Client: The target is an OsmC family peroxiredoxin from Halobacteria.

Target sequence: MPVRTSEATWRGDLRDGDGDFVVGDDVFEGEFTFVSRFQEGEEGKTNPEELIGAAHASCFSMALANGLAQDEYDPERIHTTASVHLEDGAITRIELDVEAEIPEIDDETFQEYVSEAKSGCPVSQALSAVEIEANATLA

Starting minibinder: SDEEEYLQHLIKLVRAIIAELRKMVEELENSDDKNEYDEIWLEFMRGMVEFFEALLEWLEEALNS

In silico complex, binder last:
């Protein structure tokens, strides 16, 4: 099993500080490149809920793609947007808005795979106290 | 403080995510009948563990600064 390394560095105090981290430069690098929303108008920085959202969207998309591929469907594109909702400093809800291009699948069958991906995704399973909604459209 | 509560909440969630990912990685590693898609999924989950471990270090450092 290859050993992969990741690093994180925080500089400054909680309010005005910033940080970076590097997740290995392998196959997942594109999925974890982030744009900051920590302070509105401050470009190039992200925040933890955006990172969790991106990871959730990535996890869901891969779970969906895997489930489809296992049954010989050939997804051409899966695009997932995660909207992370905070209340009193806690994540309370995540909405996954999904658009997919999959040849030769009908909508009813597609929605079954979406439901299975939602419940089977490790991030979804770990966030049992968070309301998770998946809204999927077959393009 | 509000910032400390926010960070503590996120740390708990990230730890839960890592635990679930590691459980699924172990289950799949121990499977005797992995096909090509299972192997891709396994490698993806390993990457997710690394990502969340890095995020956890970031959050813990921020909480202790």
């Amino acid at each position: 099993m290859p050993v992969r390394t990741s690093e994180a560095t925080w500089r400054g105090d909680l309010r005005d500080g910033d940080g970076d981290f590097v997740v290995g430069d392998d196959v997942f690098e594109g999925e974890f490149t982030f744009v900051s929303r920590f302070q509105e108008g401050e470009e190039g920085k992200t925040n933890p809920e955006e990172l969790i959202g991106a990871a959730h969207a990535s996890c869901f998309s891969m779970a969906l793609a895997n489930g489809l591929a296992q049954d010989e469907y050939d997804p051409e594109r899966i695009h997932t947007t995660a909207s992370v909702h905070l209340e009193d400093g806690a994540i309370t809800r995540i909405e996954l808005d999904v658009e997919a291009e999959i040849p030769e699948i009908d909508d009813e069958t597609f929605q079954e795979y979406v439901s299975e991906a939602k419940s089977g995704c490790p991030v979804s399973q770990a966030l049992s106290a968070v309301e998770i909604e998946a809204n999927a459209t077959l393009a | 403080s509000d910032e400390e509560e926010y960070l503590q909440h996120l740390i708990k969630l990230v730890r839960a995510i890592i635990a679930e990912l590691r459980k699924m990685v172990e289950e799949l590693e121990n499977s005797d009948d992995k096909n090509e898609y299972d192997e891709i999924w396994l490698e993806f989950m390993r990457g997710m563990v690394e990502f969340f471990e890095a995020l956890l270090e970031w959050l813990e450092e921020a909480l202790n600064s």

Consultant: Every structure and effect discussed here is a computed prediction rather than a measurement.

Client: What happens with L7I and F51M in the binder?

Consultant: L7, in the first helix, touches the target's L14, while F51, in the second, lies against its F21, V23, L51 and A55. The variant is predicted to weaken binding. I7 has no steady contact and M51 only grazes A55, so lost hydrophobic packing is the likely cost.

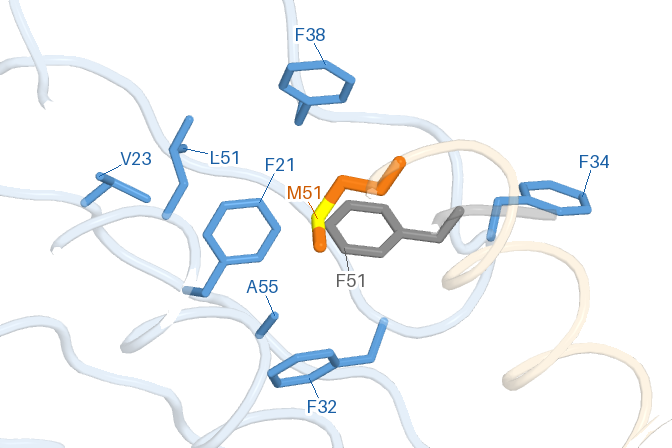
F51M near the target's F21, V23, L51 and A55, with the old side chain gray, the new one orange and target residues blue. Each close-up shows one of several predicted models, with close polar atoms joined by dashes; the text counts only contacts that most of the models share.

Client: And I17M with F44N?

Consultant: I17, midway along the first helix, meets the target's V123, A126 and L127; F44, in the second, covers its S58, C59 and M62. This pair ranks lower than the starting design. M17 keeps its partners and adds I52, but N44 retains only M62. A small polar amide probably replaces the ring poorly.

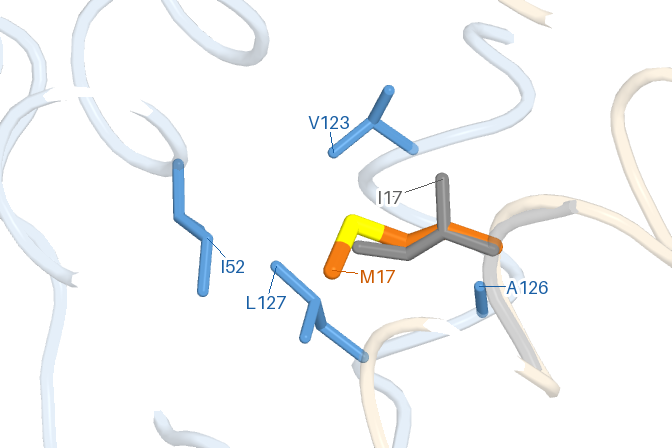
I17M with the target's I52, V123, A126 and L127.

Client: How about K23R and M24R?

Consultant: Both lie late in the first helix, where K23 has no steady partner and M24 rests against the target's P122 and Q125. The variant is expected to be a stronger binder and becomes the running best. R23 stays free, while R24 keeps P122 and hydrogen-bonds to the backbone of S119 and G120. A long polar side chain plausibly suits these exposed backbone groups, although neither substitution is tested alone.

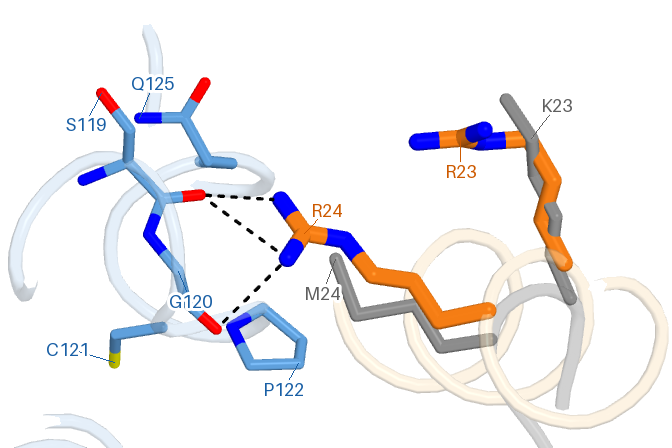
M24R and K23R, with the target's S119, G120, P122 and Q125.

Client: With those arginines carried forward, what do L10V and L13W do?

Consultant: These first-helix leucines share the target's I91, with L10 also touching P48 and L13 reaching L127 and V130. Binding is predicted to weaken sharply. V10 loses I91, W13 trades V130 for A90, and the binder's H9 loses its hydrogen bond to the I91 backbone. Shrinking one side chain while enlarging its neighbor may spoil a close fit.

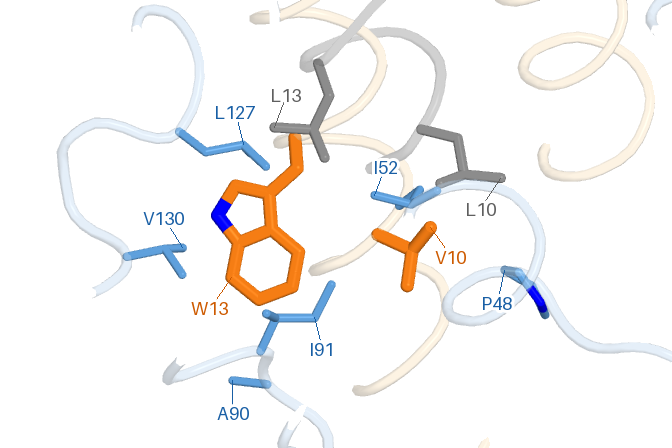
L10V and L13W among the target's P48, A90, I91, L127 and V130.

Client: What about E3R, E50D and F52Y?

Consultant: Near the binder's N-terminus, E3 touches the target's L14 and forms a salt bridge with R15. In the second helix, E50 brushes the target's R4 and S6, and F52 meets its A55 and V123. The combination ranks lower. R3 and D50 have no steady partners, while Y52 keeps both. The charge reversal near R15 could be responsible, as could a hydroxyl in nonpolar surroundings.

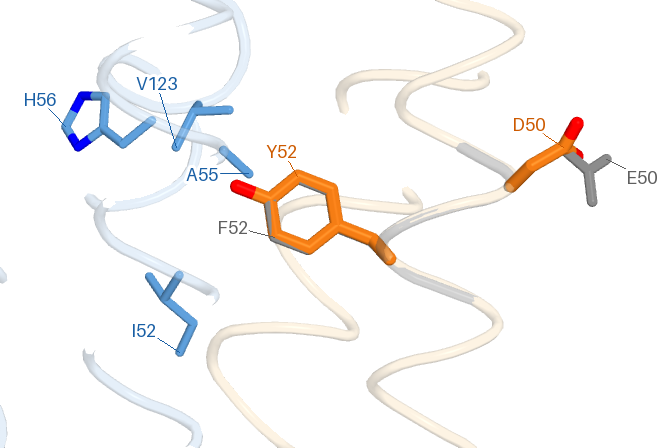
F52Y and E50D, with the target's I52, A55 and V123 and the old binder laid onto the new pose.

Client: Where do E29D and M45F leave things?

Consultant: E29, late in the first helix, has no regular target contact, and M45, in the second, just reaches the target's P122. A much weaker binder is expected. D29 remains free and F45 presses more closely on P122, but the binder's N35 and Y37 lose the target's Q70 and A69, respectively. The ring may displace that end of the helix, and aspartate is also a poorer helix former than glutamate.

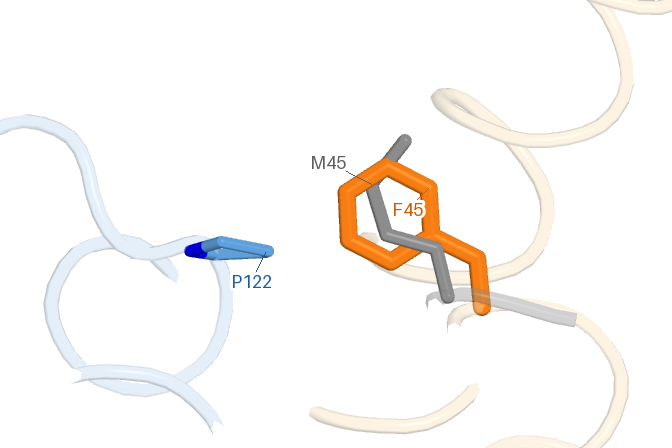
M45F beside the target's P122.

Client: What if L21F is paired with F51W?

Consultant: L21, in the first helix, touches the target's P122, and F51 now sits against its L51 and A55. The pair is predicted to weaken binding. F21 adds the target's C59 and V123, and W51 keeps the same partners. The binder's R24 loses its bond to S119, but the contacts offer no clear explanation.

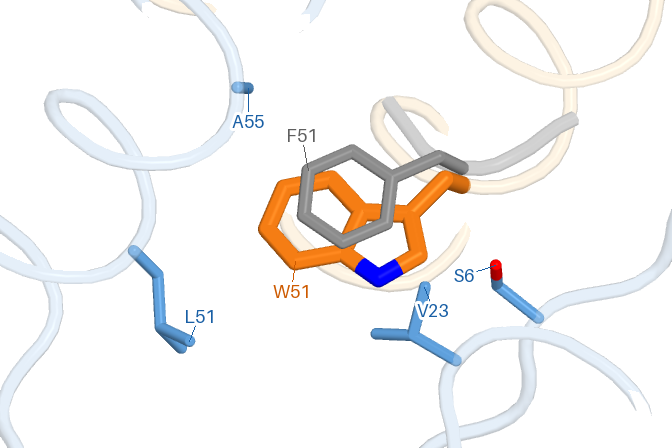
F51W with the target's S6, V23, L51 and A55.

Client: And L13Y together with F52K?

Consultant: L13 lies against the target's I91, L127 and V130, and F52 against its A55 and V123. This variant ranks far lower. Its placement on the target is too uncertain to describe new contacts. Both substitutions bring polar groups to hydrophobic surfaces, and burying lysine's charge would probably be especially costly.

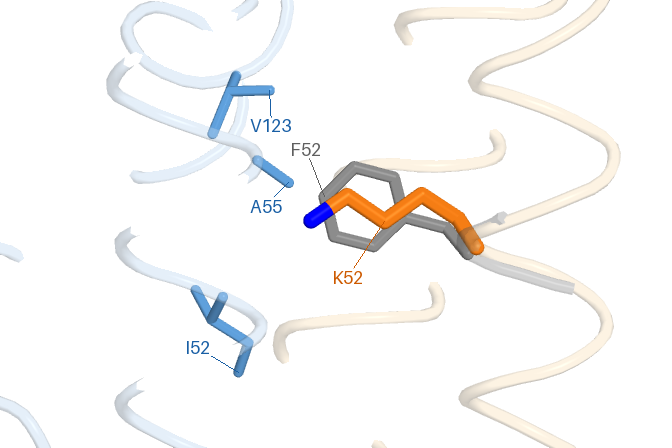
F52K near the target's I52, A55 and V123, with the variant laid onto the earlier design's pose.

Client: How do H9Y, R24Q and E57R fare?

Consultant: H9, in the first helix, touches the target's A90 and I91 and bonds to the I91 backbone. R24 bonds to the backbone of the target's S119 and G120, while E57, in the second helix, has no steady partner. Predicted binding is about unchanged, so the running best stays. Y9 preserves the histidine's contacts, Q24 keeps P122 and bonds to Q125 instead, and R57 skims S6. Arginine's particular bonds therefore seem replaceable.

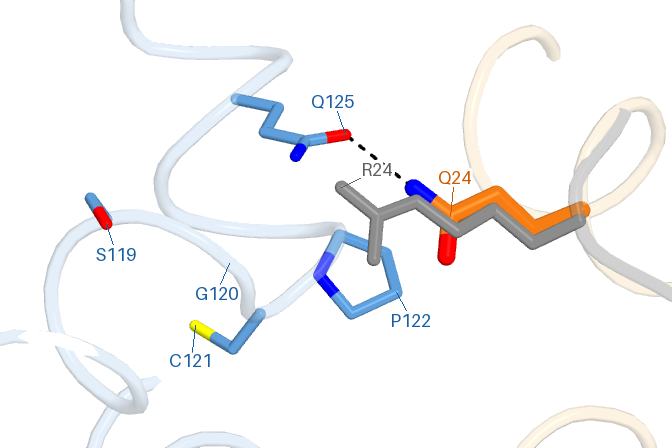
R24Q with the target's S119, G120, P122 and Q125.

Client: What comes of D2H, E5R and D32G?

Consultant: D2 and E5 sit at the start of the first helix and D32 in the connecting loop, all without steady target contacts. The variant ranks higher and becomes the running best. Only H2 reaches the target, lightly, at D88 and G89, so contacts explain little. Removing acidic residues may ease repulsion from this acidic target, and glycine may suit the turn.

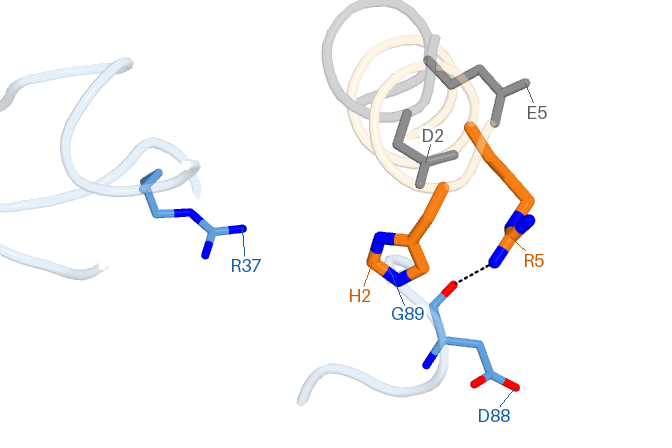
D2H and E5R, with the target's R37, D88 and G89.

Client: Building on that design, what about Y6R and R24Q?

Consultant: Y6, early in the first helix, nestles among the target's F34, R37, L86 and G89, hydrogen-bonding to R37 and E49. R24 still holds the target's S119 and G120 backbone. The variant ranks about level and is not kept. The binder shifts position, R6 forms a salt bridge with E49, and Q24 again bonds to Q125. A further salt bridge, from the binder's E36 to the target's R15, may help offset the lost ring packing.

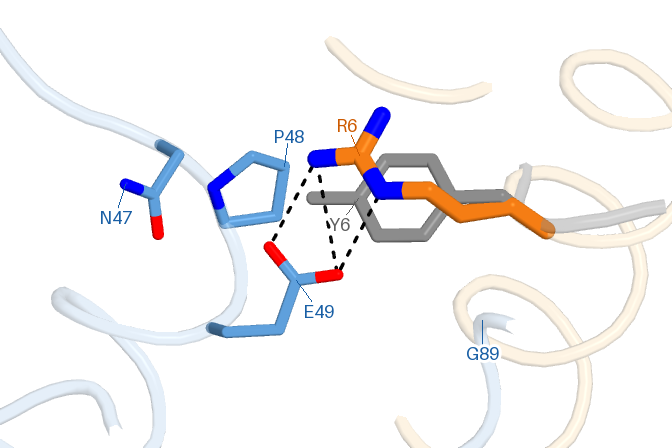
Y6R near the target's P48, E49 and G89, with the old binder laid onto the new pose.

Client: And R5E with L21M?

Consultant: R5 has no steady target contact, and L21 rests on the target's P122. The result is expected to be a much weaker binder. E5 is also free, M21 adds the target's C59, and the binder's R24 lets go of S119. Restoring a negative charge may hurt, or flexible methionine may fit less well than leucine; the contacts don't settle it.

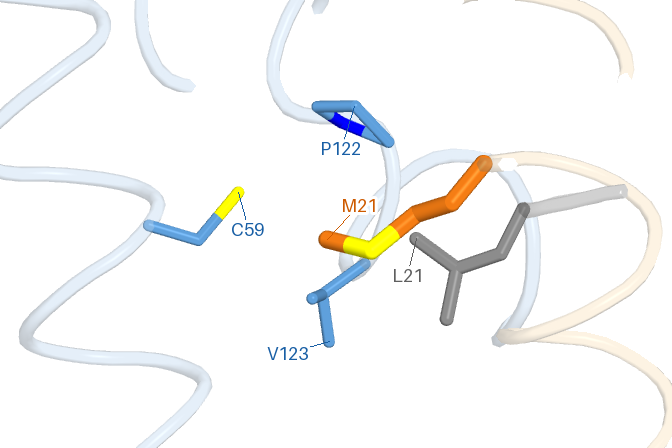
L21M with the target's C59, P122 and V123.

Client: What do Y6F, D38T and W41Q do together?

Consultant: Y6 hydrogen-bonds to the target's R37 and E49. Early in the second helix, D38 bonds to the target's Q70, and W41 spans its M62, A63, N66 and P122. They are predicted to weaken binding greatly. F6 keeps its packing but lacks the bonding hydroxyl, T38 loses Q70, and Q41 retains only N66. Any of these losses could matter, with tryptophan's broad coverage a likely part.

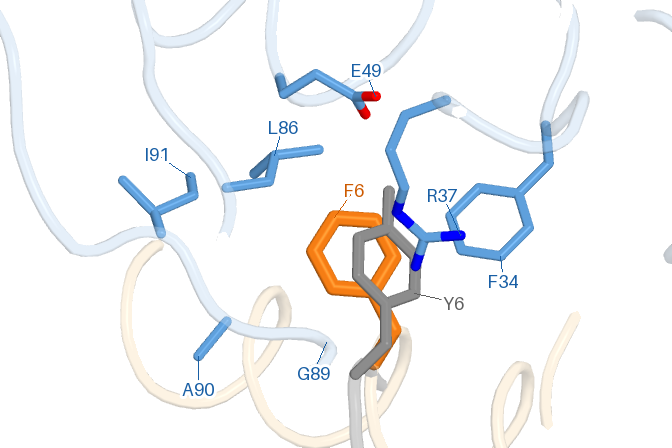
Y6F among the target's F34, R37, E49, L86 and G89.

Client: How about I17A and Y37F?

Consultant: I17 sits against the target's V123, A126 and L127, while Y37, near the start of the second helix, meets its A69 and Q70. The pair ranks far lower. A17 only grazes A126, and F37 loses Q70. Alanine probably leaves a hydrophobic gap, though the missing tyrosine hydroxyl may contribute.

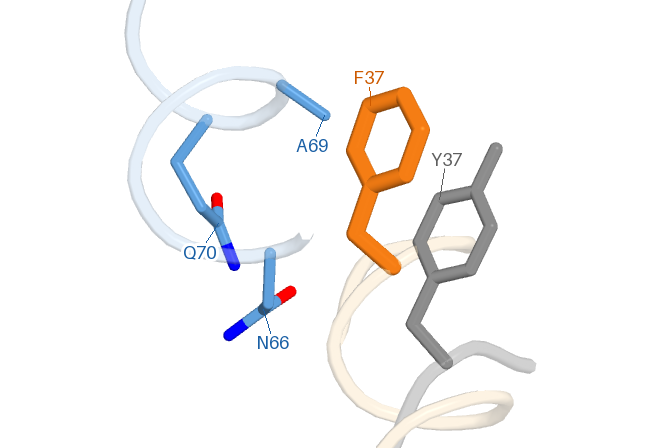
Y37F with the target's N66, A69 and Q70.

Client: What if W41Q comes with L21V?

Consultant: L21 and W41 both touch the target's P122, and W41 also covers M62, A63 and N66. Predicted binding is much weaker. V21 scarcely reaches P122, and Q41 is left with a hydrogen bond to N66. That bond seems a poor exchange for nonpolar packing around the proline.

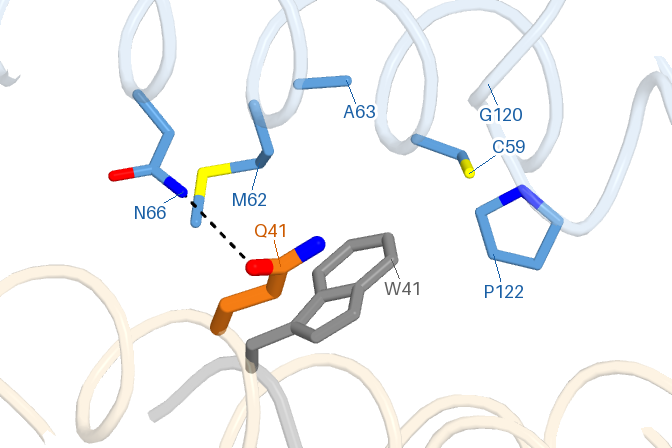
W41Q with the target's M62, A63, N66 and P122.

Client: And E50Y plus W58V?

Consultant: E50 lightly contacts the target's S6, and W58, late in the second helix, lies against its W10, F32 and P48. This is expected to be a far weaker binder. Y50 meets the target's R4, while V58 keeps W10 and F32 but trades P48 for A8. Valine offers much less surface and favors helices less, which may explain the drop.

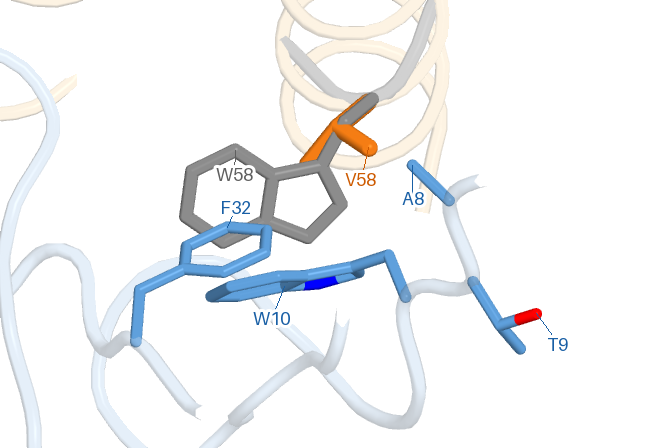
W58V near the target's A8, W10 and F32, with the old binder laid onto the new pose.

Client: What is the effect of R5Y and F44Y?

Consultant: R5 has no regular partner, and F44 covers the target's S58, C59 and M62. The variant ranks much lower. Y5 stays free, while Y44 keeps the packing and adds hydrogen bonds to S58 and the C59 backbone. Those bonds may not repay the cost of burying a hydroxyl, or losing the positive charge at position 5 may matter.

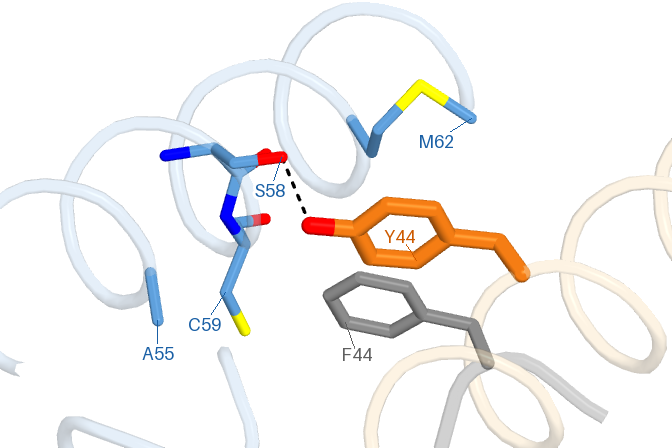
F44Y with the target's S58, C59 and M62.

Client: How do Y6H and H9L compare?

Consultant: Y6 lies among the target's F34, R37, L86 and G89, and H9 bonds to its I91 backbone. Together the substitutions are predicted to weaken binding substantially. H6 still bonds to R37 and E49 and adds a bond to the G89 backbone, but loses F34 and L86. L9 touches only A90. Reduced packing and the lost I91 bond are both plausible causes.

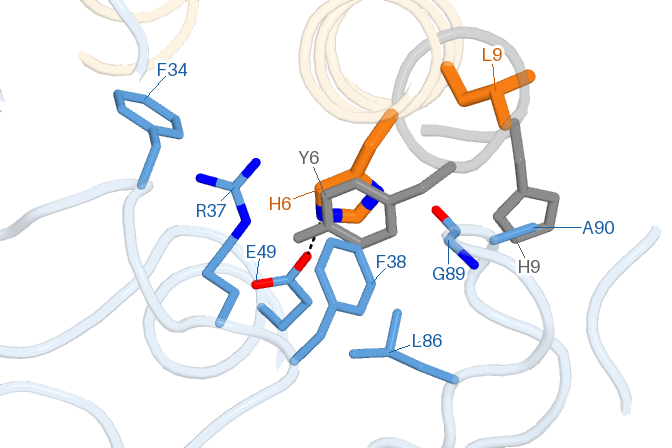
Y6H and H9L, with the target's F34, R37, E49, L86, G89 and A90.

Client: And E3P, Y6F and Y37E?

Consultant: E3 pairs with the target's R15 and touches F38, Y6 bonds to its R37 and E49, and Y37 meets its A69 and Q70. A far weaker binder is expected. P3 keeps only F38, F6 loses the hydrogen bonds, and E37 keeps only A69. The lost polar interactions probably add up, and glutamate brings another negative charge to an acidic target.

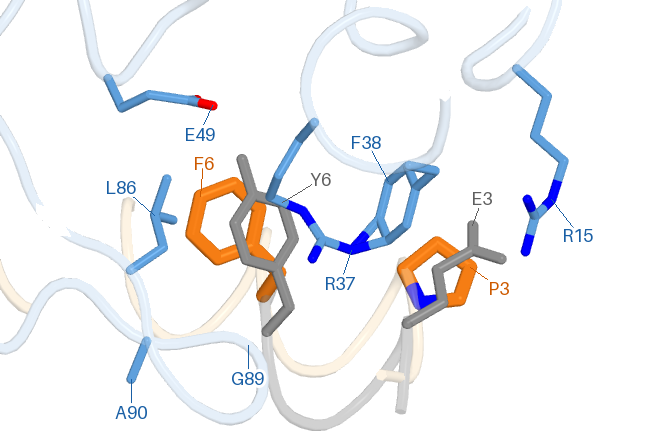
Y6F and E3P, with the target's R15, R37, F38, E49 and L86.

Client: Which design is best overall?

Consultant: The one carrying D2H, E5R, K23R, M24R and D32G. It ranks far higher than the starting design, with a confidently predicted interface.

Final sequence: SHEERYLQHLIKLVRAIIAELRRRVEELENSGDKNEYDEIWLEFMRGMVEFFEALLEWLEEALNS

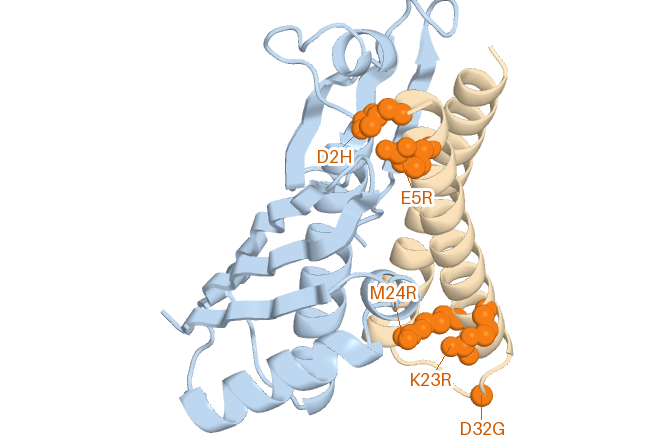
The final complex, with the target pale blue, the binder pale orange and side chains that differ from the start as orange spheres.

Client: What does this target want from a binder?

Consultant: The predictions favor a closely fitted hydrophobic face, though the substitutions come in groups, so individual roles are inferred. In the first helix, that means L10, L13, I17 and L21 against the target's P48, I91 and the stretch from P122 to L127. In the second, it means large aromatics: W41 and F44 around the target's M62, F51 and F52 around its A55, and W58 by its W10.

Around that face, the predictions favor polar partners: E3 for the target's R15, tyrosine or possibly arginine at 6 for its E49, histidine or tyrosine at 9 for its I91 backbone, and N35, Y37 and D38 for its Q70. Position 24 suits a long polar side chain, arginine or glutamine, and fewer acidic residues at 2, 5 and 32 may help. The changes to avoid are shrinking the hydrophobic anchors, adding bulk at 13, 21, 45 or 51, and putting polar or charged groups at 44 or 52, even when new contacts appear.